User: An aspartate beside a loop with two leucines marks this site on a bacterial AMP-binding enzyme C-terminal domain-containing protein. What suits a minibinder here?

Target: MGRKDGLLKVGGHRINPDEVEEVLMESGLLVEVAVVGIPDTLLGTQLCALGVAKLEGCSEKEIMAFAAQRLPRHKVPGRIQLLPKLPKNWSAKIDRRECERLAMEFRDSG

Starting binder: SLADLSADAYFLLWHRIEYYYFNYRDANGLEDGSDSAAIRRFLRRLARRLAREAGVSEDVIEAIIRAFLRSLQ

Predicted starting complex, target first:
Amino acid sequence: MGRKDGLLKVGGHRINPDEVEEVLMESGLLVEVAVVGIPDTLLGTQLCALGVAKLEGCSEKEIMAFAAQRLPRHKVPGRIQLLPKLPKNWSAKIDRRECERLAMEFRDSG
Amino acid sequence: SLADLSADAYFLLWHRIEYYYFNYRDANGLEDGSDSAAIRRFLRRLARRLAREAGVSEDVIEAIIRAFLRSLQ
């Protein structure tokens, strides 16, 4: 939906989700992560990260603080949601469409 | 009230405000939009959204927005 080449358009910027995911993984706090863009009534699109924490005590604030120190402002996700696991497709790779659906559910449940 | 927020909740709300503020400005090409009717209307909508999400009053979010805006200059 505006991701012809794997790039996300957020706030007039083109953002490579792979780059953001790589930085988030550098925190050492996550088993895996998916960065997606989802519809937002205020911005059109917001950037969201879904992650699986290595340790049960890991907080969303810790990961957000790490991201804010390593990424330019416009590449930092607007929210980071921690989950027990991320959905996988047939090839056992992260299912990004299902991650988008989950991110929208979390957006709507708040 | 603002005093009832945990440090983590305050941090995450500040980040959310910062995220929306700059993305709104970038998306709309606002180079000096800190005091326009459009940005004020946007921030009121943002305050309602964040108050619902966090389960706090709009006044709490508005106070954080004011602190954020003061921090820019």
């Amino acid at each position: 939906m505006g991701r012809k080449d794997g790039l996300l358009k957020v706030g007039g910027h083109r953002i490579n989700p792979d780059e953001v995911e790589e930085v988030l993984m550098e925190s050492g706090l996550l088993v895996e992560v998916a960065v997606v863009g989802i519809p937002d009534t205020l911005l059109g699109t917001q950037l969201c990260a879904l992650g699986v924490a290595k340790l049960e005590g890991c907080s969303e604030k810790e990961i957000m603080a790490f991201a804010a120190q390593r990424l330019p402002r416009h590449k930092v996700p607007g929210r980071i949601q921690l989950l027990p696991k991320l959905p996988k497709n047939w090839s056992a790779k992260i299912d990004r469409r299902e991650c988008e659906r989950l991110a929208m559910e979390f957006r709507d449940s708040g | 009230s603002l005093a009832d927020l945990s440090a983590d909740a305050y941090f995450l709300l500040w980040h959310r405000i910062e995220y929306y503020y700059f993305n709104y400005r970038d998306a709309n090409g606002l180079e000096d939009g800190s005091d326009s009717a459009a940005i004020r209307r946007f921030l009121r909508r943002l305050a309602r959204r964040l108050a619902r999400e966090a389960g706090v009053s709009e006044d709490v979010i508005e106070a954080i927005i004011r602190a954020f805006l003061r921090s820019l200059q």

Advisor: Each mutant alters the binder and is compared with the incumbent, the best design so far. All structures and shifts in binding come from computation, not experiment.

User: Binder R49 makes a salt bridge with target D40, hydrogen-bonds to T41 and rests on L42. What does R49->Q do?

Advisor: The modelled interface improves, and this mutant becomes the incumbent. Glutamine hydrogen-bonds to D40 and keeps L42, while binder A27 and E53 gain backbone hydrogen bonds to target G11 and G110. A shorter, neutral side chain may let the helices settle closer.

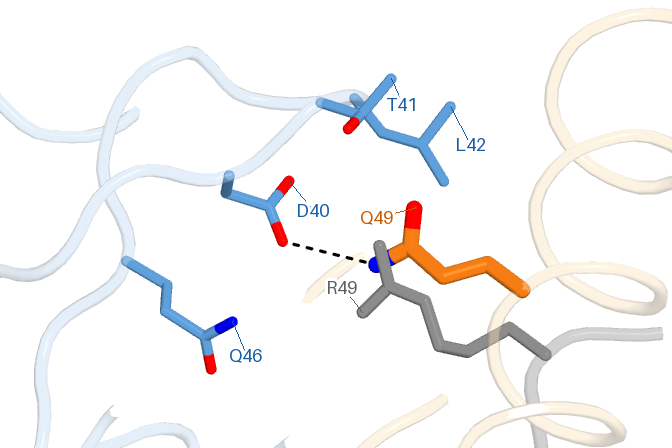
R49->Q, with the old side chain gray, the new one orange, and target D40, T41, L42 and Q46 blue. Throughout, dashed lines are the polar contacts of just the one model drawn; some don't hold up in repeat predictions, and the text doesn't count them.

User: And F22->Y/D59->A/E62->R? F22 lies against target R73; the others have no steady partner.

Advisor: The set is predicted to be neutral and is not kept. Tyrosine still meets R73, suggesting either ring serves.

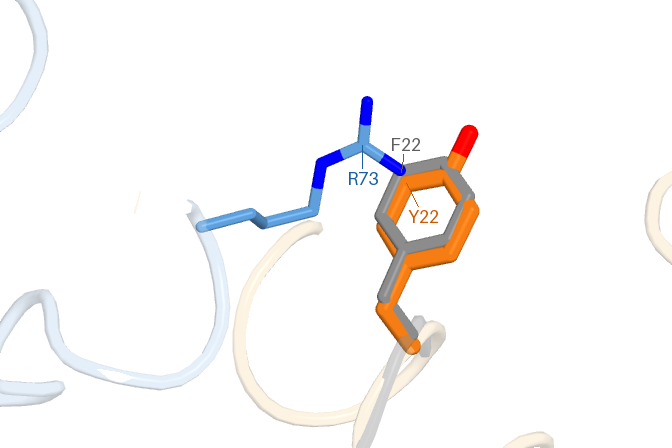
F22->Y beside target R73.

User: What about Y24->F, where the tyrosine only grazes target L43?

Advisor: Predicted affinity is about the same, so the incumbent stays. Phenylalanine also grazes L43, and the hydroxyl seems dispensable.

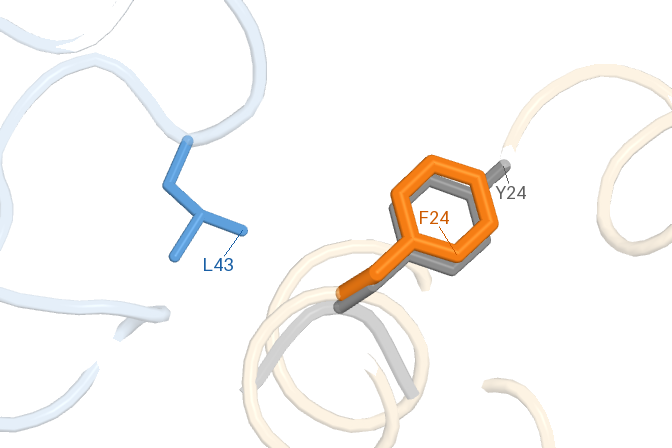
Y24->F near target L43.

User: R16->H/F22->T/A27->N alters residues touching target R79, R73 and G11, respectively. What follows?

Advisor: Predicted affinity decreases sharply. No reliable binding arrangement emerges, so contacts cannot show which change is responsible.

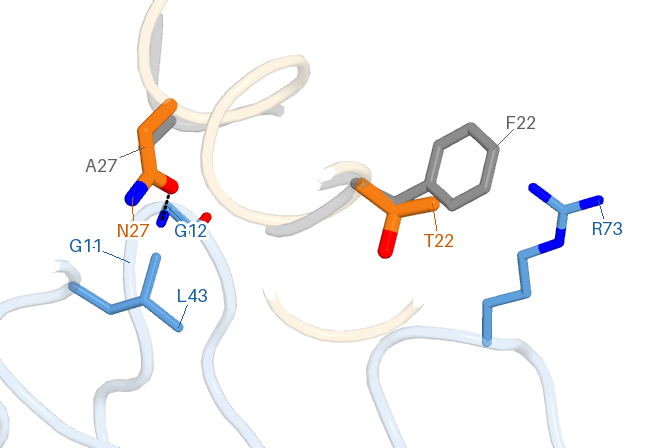
A27->N and F22->T with target G11, G12, L43 and R73.

User: How about F22->E/R45->G/E53->S? F22 meets target R73, R45 meets L42, and E53 pairs with R79 while touching R107 and G110.

Advisor: The modelled interface deteriorates badly. E22 still reaches R73, but G45 hardly meets L42 and S53 loses the salt bridge. Lost packing, lost charge pairing and a helix-loosening glycine could all contribute.

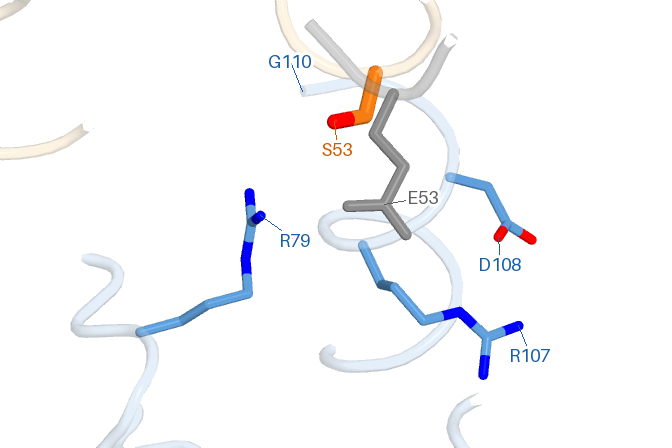
E53->S with target R79, R107, D108 and G110.

User: Binder N23 sits against target G11 and L43. How does N23->V fare?

Advisor: It is expected to be a much weaker binder. Valine keeps L43 but trades G11 for V10, and binder A27 loses its backbone bond to G11. A branched, nonpolar side chain may fit poorly against this glycine loop.

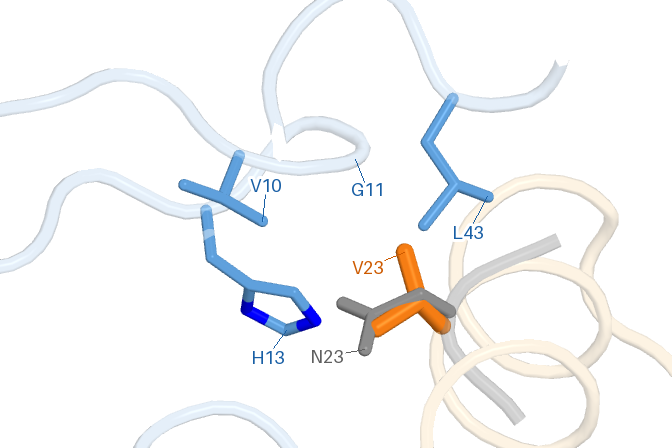
N23->V among target V10, G11, H13 and L43.

User: Consider H15->E/Y20->K/A27->T. H15 touches target M64, V76 and G78 and hydrogen-bonds to the P77 backbone. Y20 bonds to target D40 and Q46 and covers L42 and L43; A27 meets G11.

Advisor: Predicted affinity is far lower, with no dependable placement of the binder. New charges against partly nonpolar surfaces may be costly, though no change is isolated.

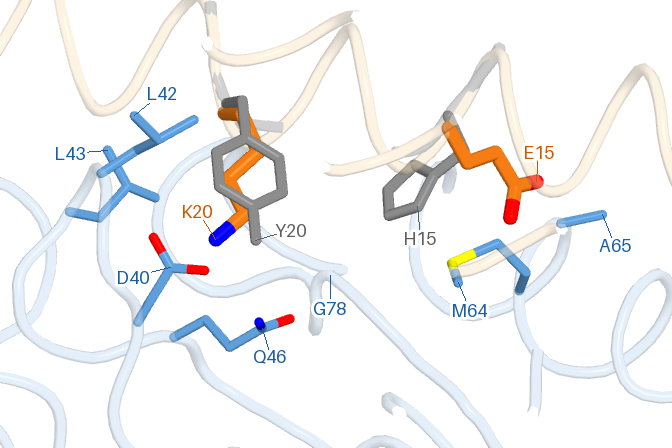
Y20->K and H15->E laid onto the incumbent's pose, near target D40, L43, Q46 and M64.

User: Does L2->I matter, in a loop with no lasting target contact?

Advisor: It is predicted to be neutral and is not carried forward. Isoleucine finds no steady partner either, which probably explains it.

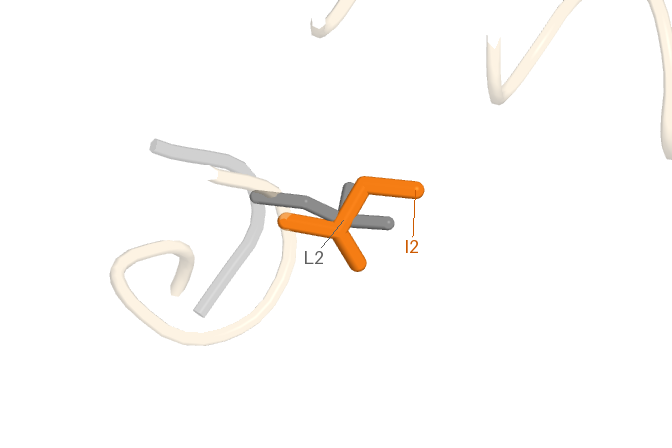
L2->I, with no target residue near enough to draw.

User: What of Y20->H/Y24->F/S36->P? Y20 touches target D40, L42, L43 and Q46, Y24 skims L43, and S36 has no stable contact.

Advisor: Predicted affinity increases, and all three join Q49 in the incumbent. H20 keeps the D40 hydrogen bond and L43 contact, F24 still skims L43, and P36 has no partner. Y24->F alone is predicted to be neutral, so the compact histidine or the proline may be responsible, but the contacts do not explain the gain.

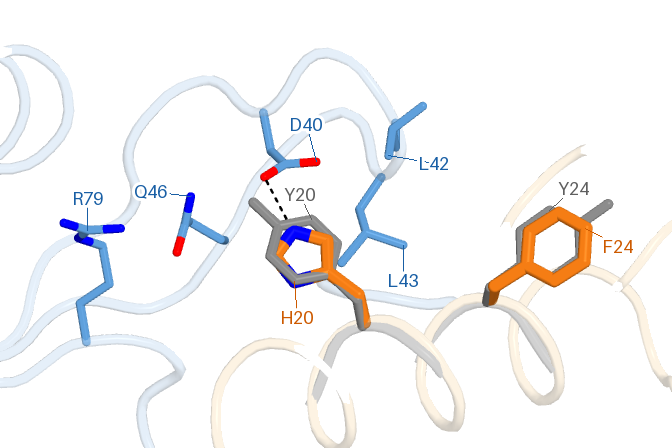
Y20->H and Y24->F with target D40, L42, L43, Q46 and R79.

User: Binder R16 lies against target R79, positive beside positive. What happens with R16->D?

Advisor: Predicted affinity decreases. Aspartate forms a salt bridge with R79, but binder Q49 and E53 lose their hydrogen bonds to target D40 and G110. The short side chain may gain its pairing at the expense of the wider fit.

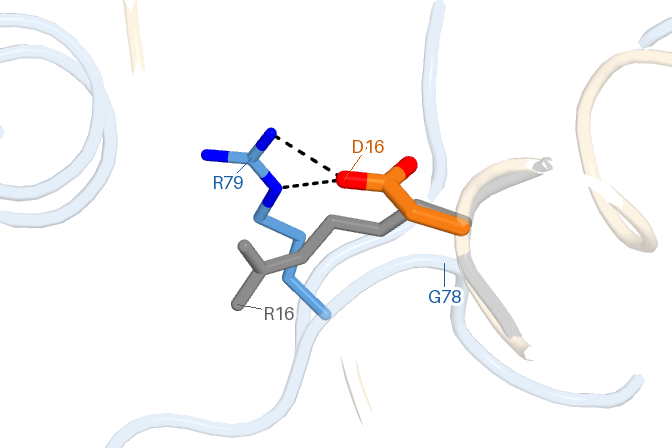
R16->D beside target G78 and R79.

User: And W14->A/F22->Y/D32->V, where only F22 has a steady partner, target R73?

Advisor: The modelled interface is about as good, and the incumbent stands. Y22 retains R73, while the other two stay uninvolved, presumably why they are tolerated.

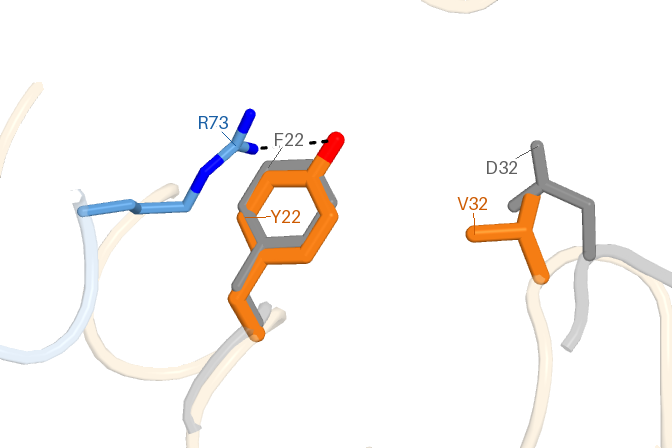
F22->Y and D32->V, with target R73.

User: H15->F replaces the histidine that touches target M64, V76 and G78 and bonds to P77. What is the result?

Advisor: It is predicted to be strongly deleterious. Phenylalanine contacts M64 and A68, leaving the V76 to G78 stretch. Its ring cannot hydrogen-bond, which likely removes an anchor.

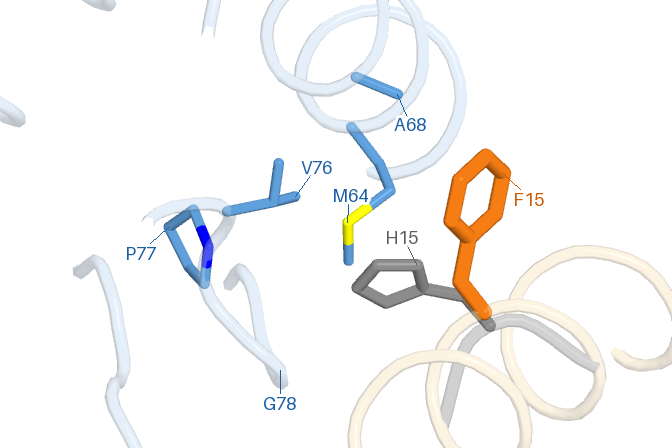
H15->F among target M64, A68, V76, P77 and G78.

User: H15->Y/N23->L/R45->Y changes that histidine, the asparagine on target G11 and L43, and the arginine on L42. How does it compare?

Advisor: A far weaker binder is expected, and its position is uncertain. Tyrosine may be too long for the histidine's niche, but the other changes could share the blame.

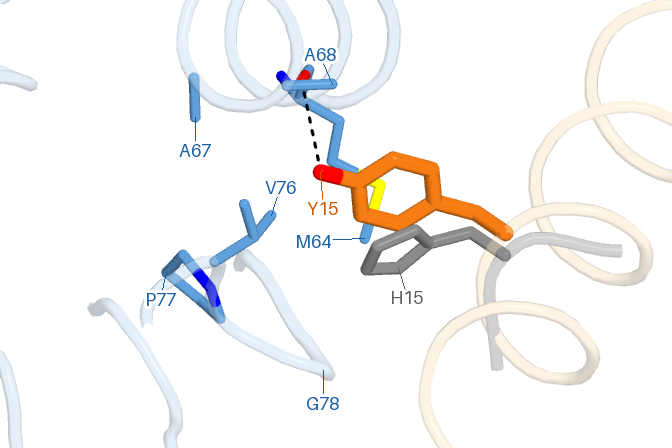
H15->Y near target M64, A68, V76 and P77.

User: Binder Q49 bonds to target D40 and leans on L42. What about Q49->E?

Advisor: Predicted affinity is lower. Glutamate loses the bond and only brushes T41 and L42. It resembles glutamine in size, so the likely causes are the missing hydrogen-bond donor and repulsion from D40.

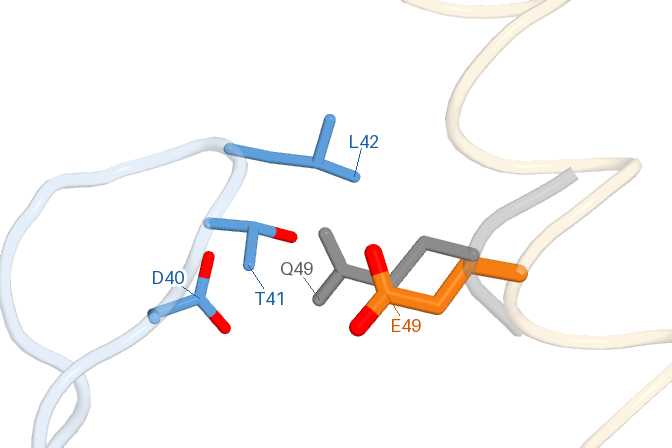
Q49->E with target D40, T41 and L42.

User: And H15->N/E18->H/Q49->H? H15 and Q49 bond to target P77 and D40, while E18 has no regular partner.

Advisor: The modelled interface deteriorates greatly. H18 reaches target R73 and H49 bonds to T41 while keeping L42, but N15 holds no steady contact. Asparagine may be too small there, although this mutant cannot single it out.

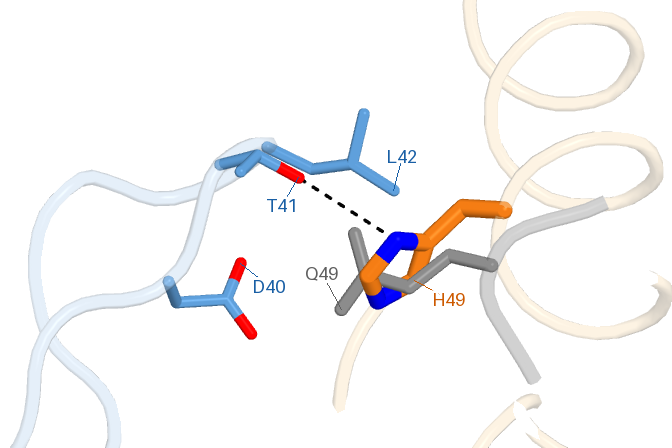
Q49->H beside target D40, T41 and L42.

User: What does F11->W/H20->M/N23->L do? F11 covers target K61, M64 and A65, H20 bonds to D40, and N23 meets G11 and L43.

Advisor: Predicted affinity decreases steeply, and no trustworthy complex emerges. Crowding at position 11 or lost polar groups at 20 and 23 are possible causes.

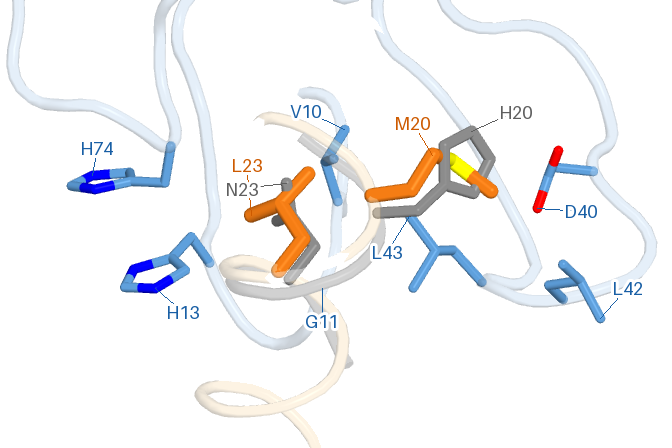
N23->L and H20->M near target G11, D40, L42 and L43.

User: Binder Y19 nestles against target L43, Q46, P77 and G78 and hydrogen-bonds to the L47 backbone. What about Y19->F?

Advisor: The change is predicted to be highly deleterious. Phenylalanine still packs widely, now also on target V10 and H74, but the L47 bond disappears and binder H15 loses target V76, P77 and G78. The hydroxyl probably positions the ring, and with it the neighbouring histidine.

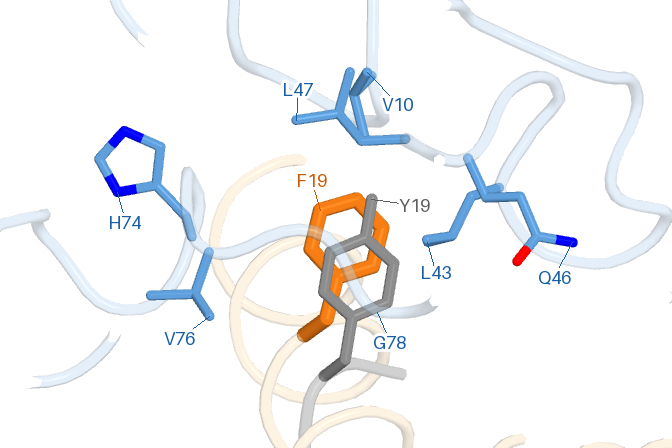
Y19->F among target V10, L43, Q46, L47, H74 and G78.

User: Which design comes out best?

Advisor: The one carrying R49->Q and Y20->H/Y24->F/S36->P. Its predicted affinity is higher than the starting binder's, and its interface is modelled with confidence.

Final binder: SLADLSADAYFLLWHRIEYHYFNFRDANGLEDGSDPAAIRRFLRRLARQLAREAGVSEDVIEAIIRAFLRSLQ

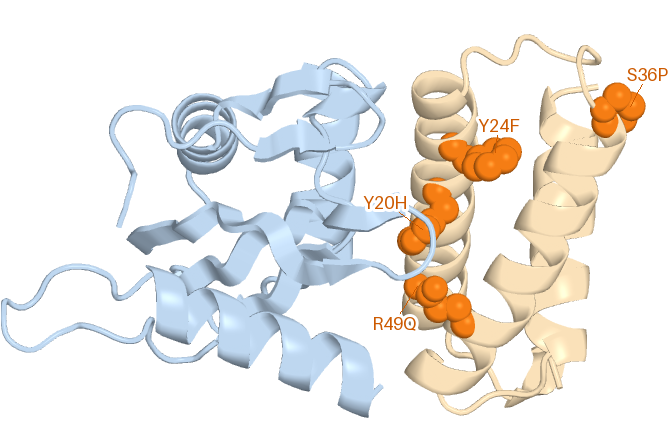
The final complex, target pale blue and binder pale orange, with side chains that differ from the start as orange spheres.

User: What does this target want from a binder?

Advisor: The predictions favor rings that both pack and hydrogen-bond to the target backbone: binder H15 at P77 and Y19 at L47. They also favor a small, polar N23 by target G11, and hydrogen-bond donors for D40, here H20 and a neutral Q49. Binder F11 covers target M64, while F42, R45 and L46 surround L42 and E53 pairs with R79, though none of these is tested alone. Either phenylalanine or tyrosine at binder position 22 suits target R73.

The predictions argue against phenylalanine at binder positions 15 or 19, valine at 23, glutamate at 49, and aspartate at 16, even though that last change adds a salt bridge.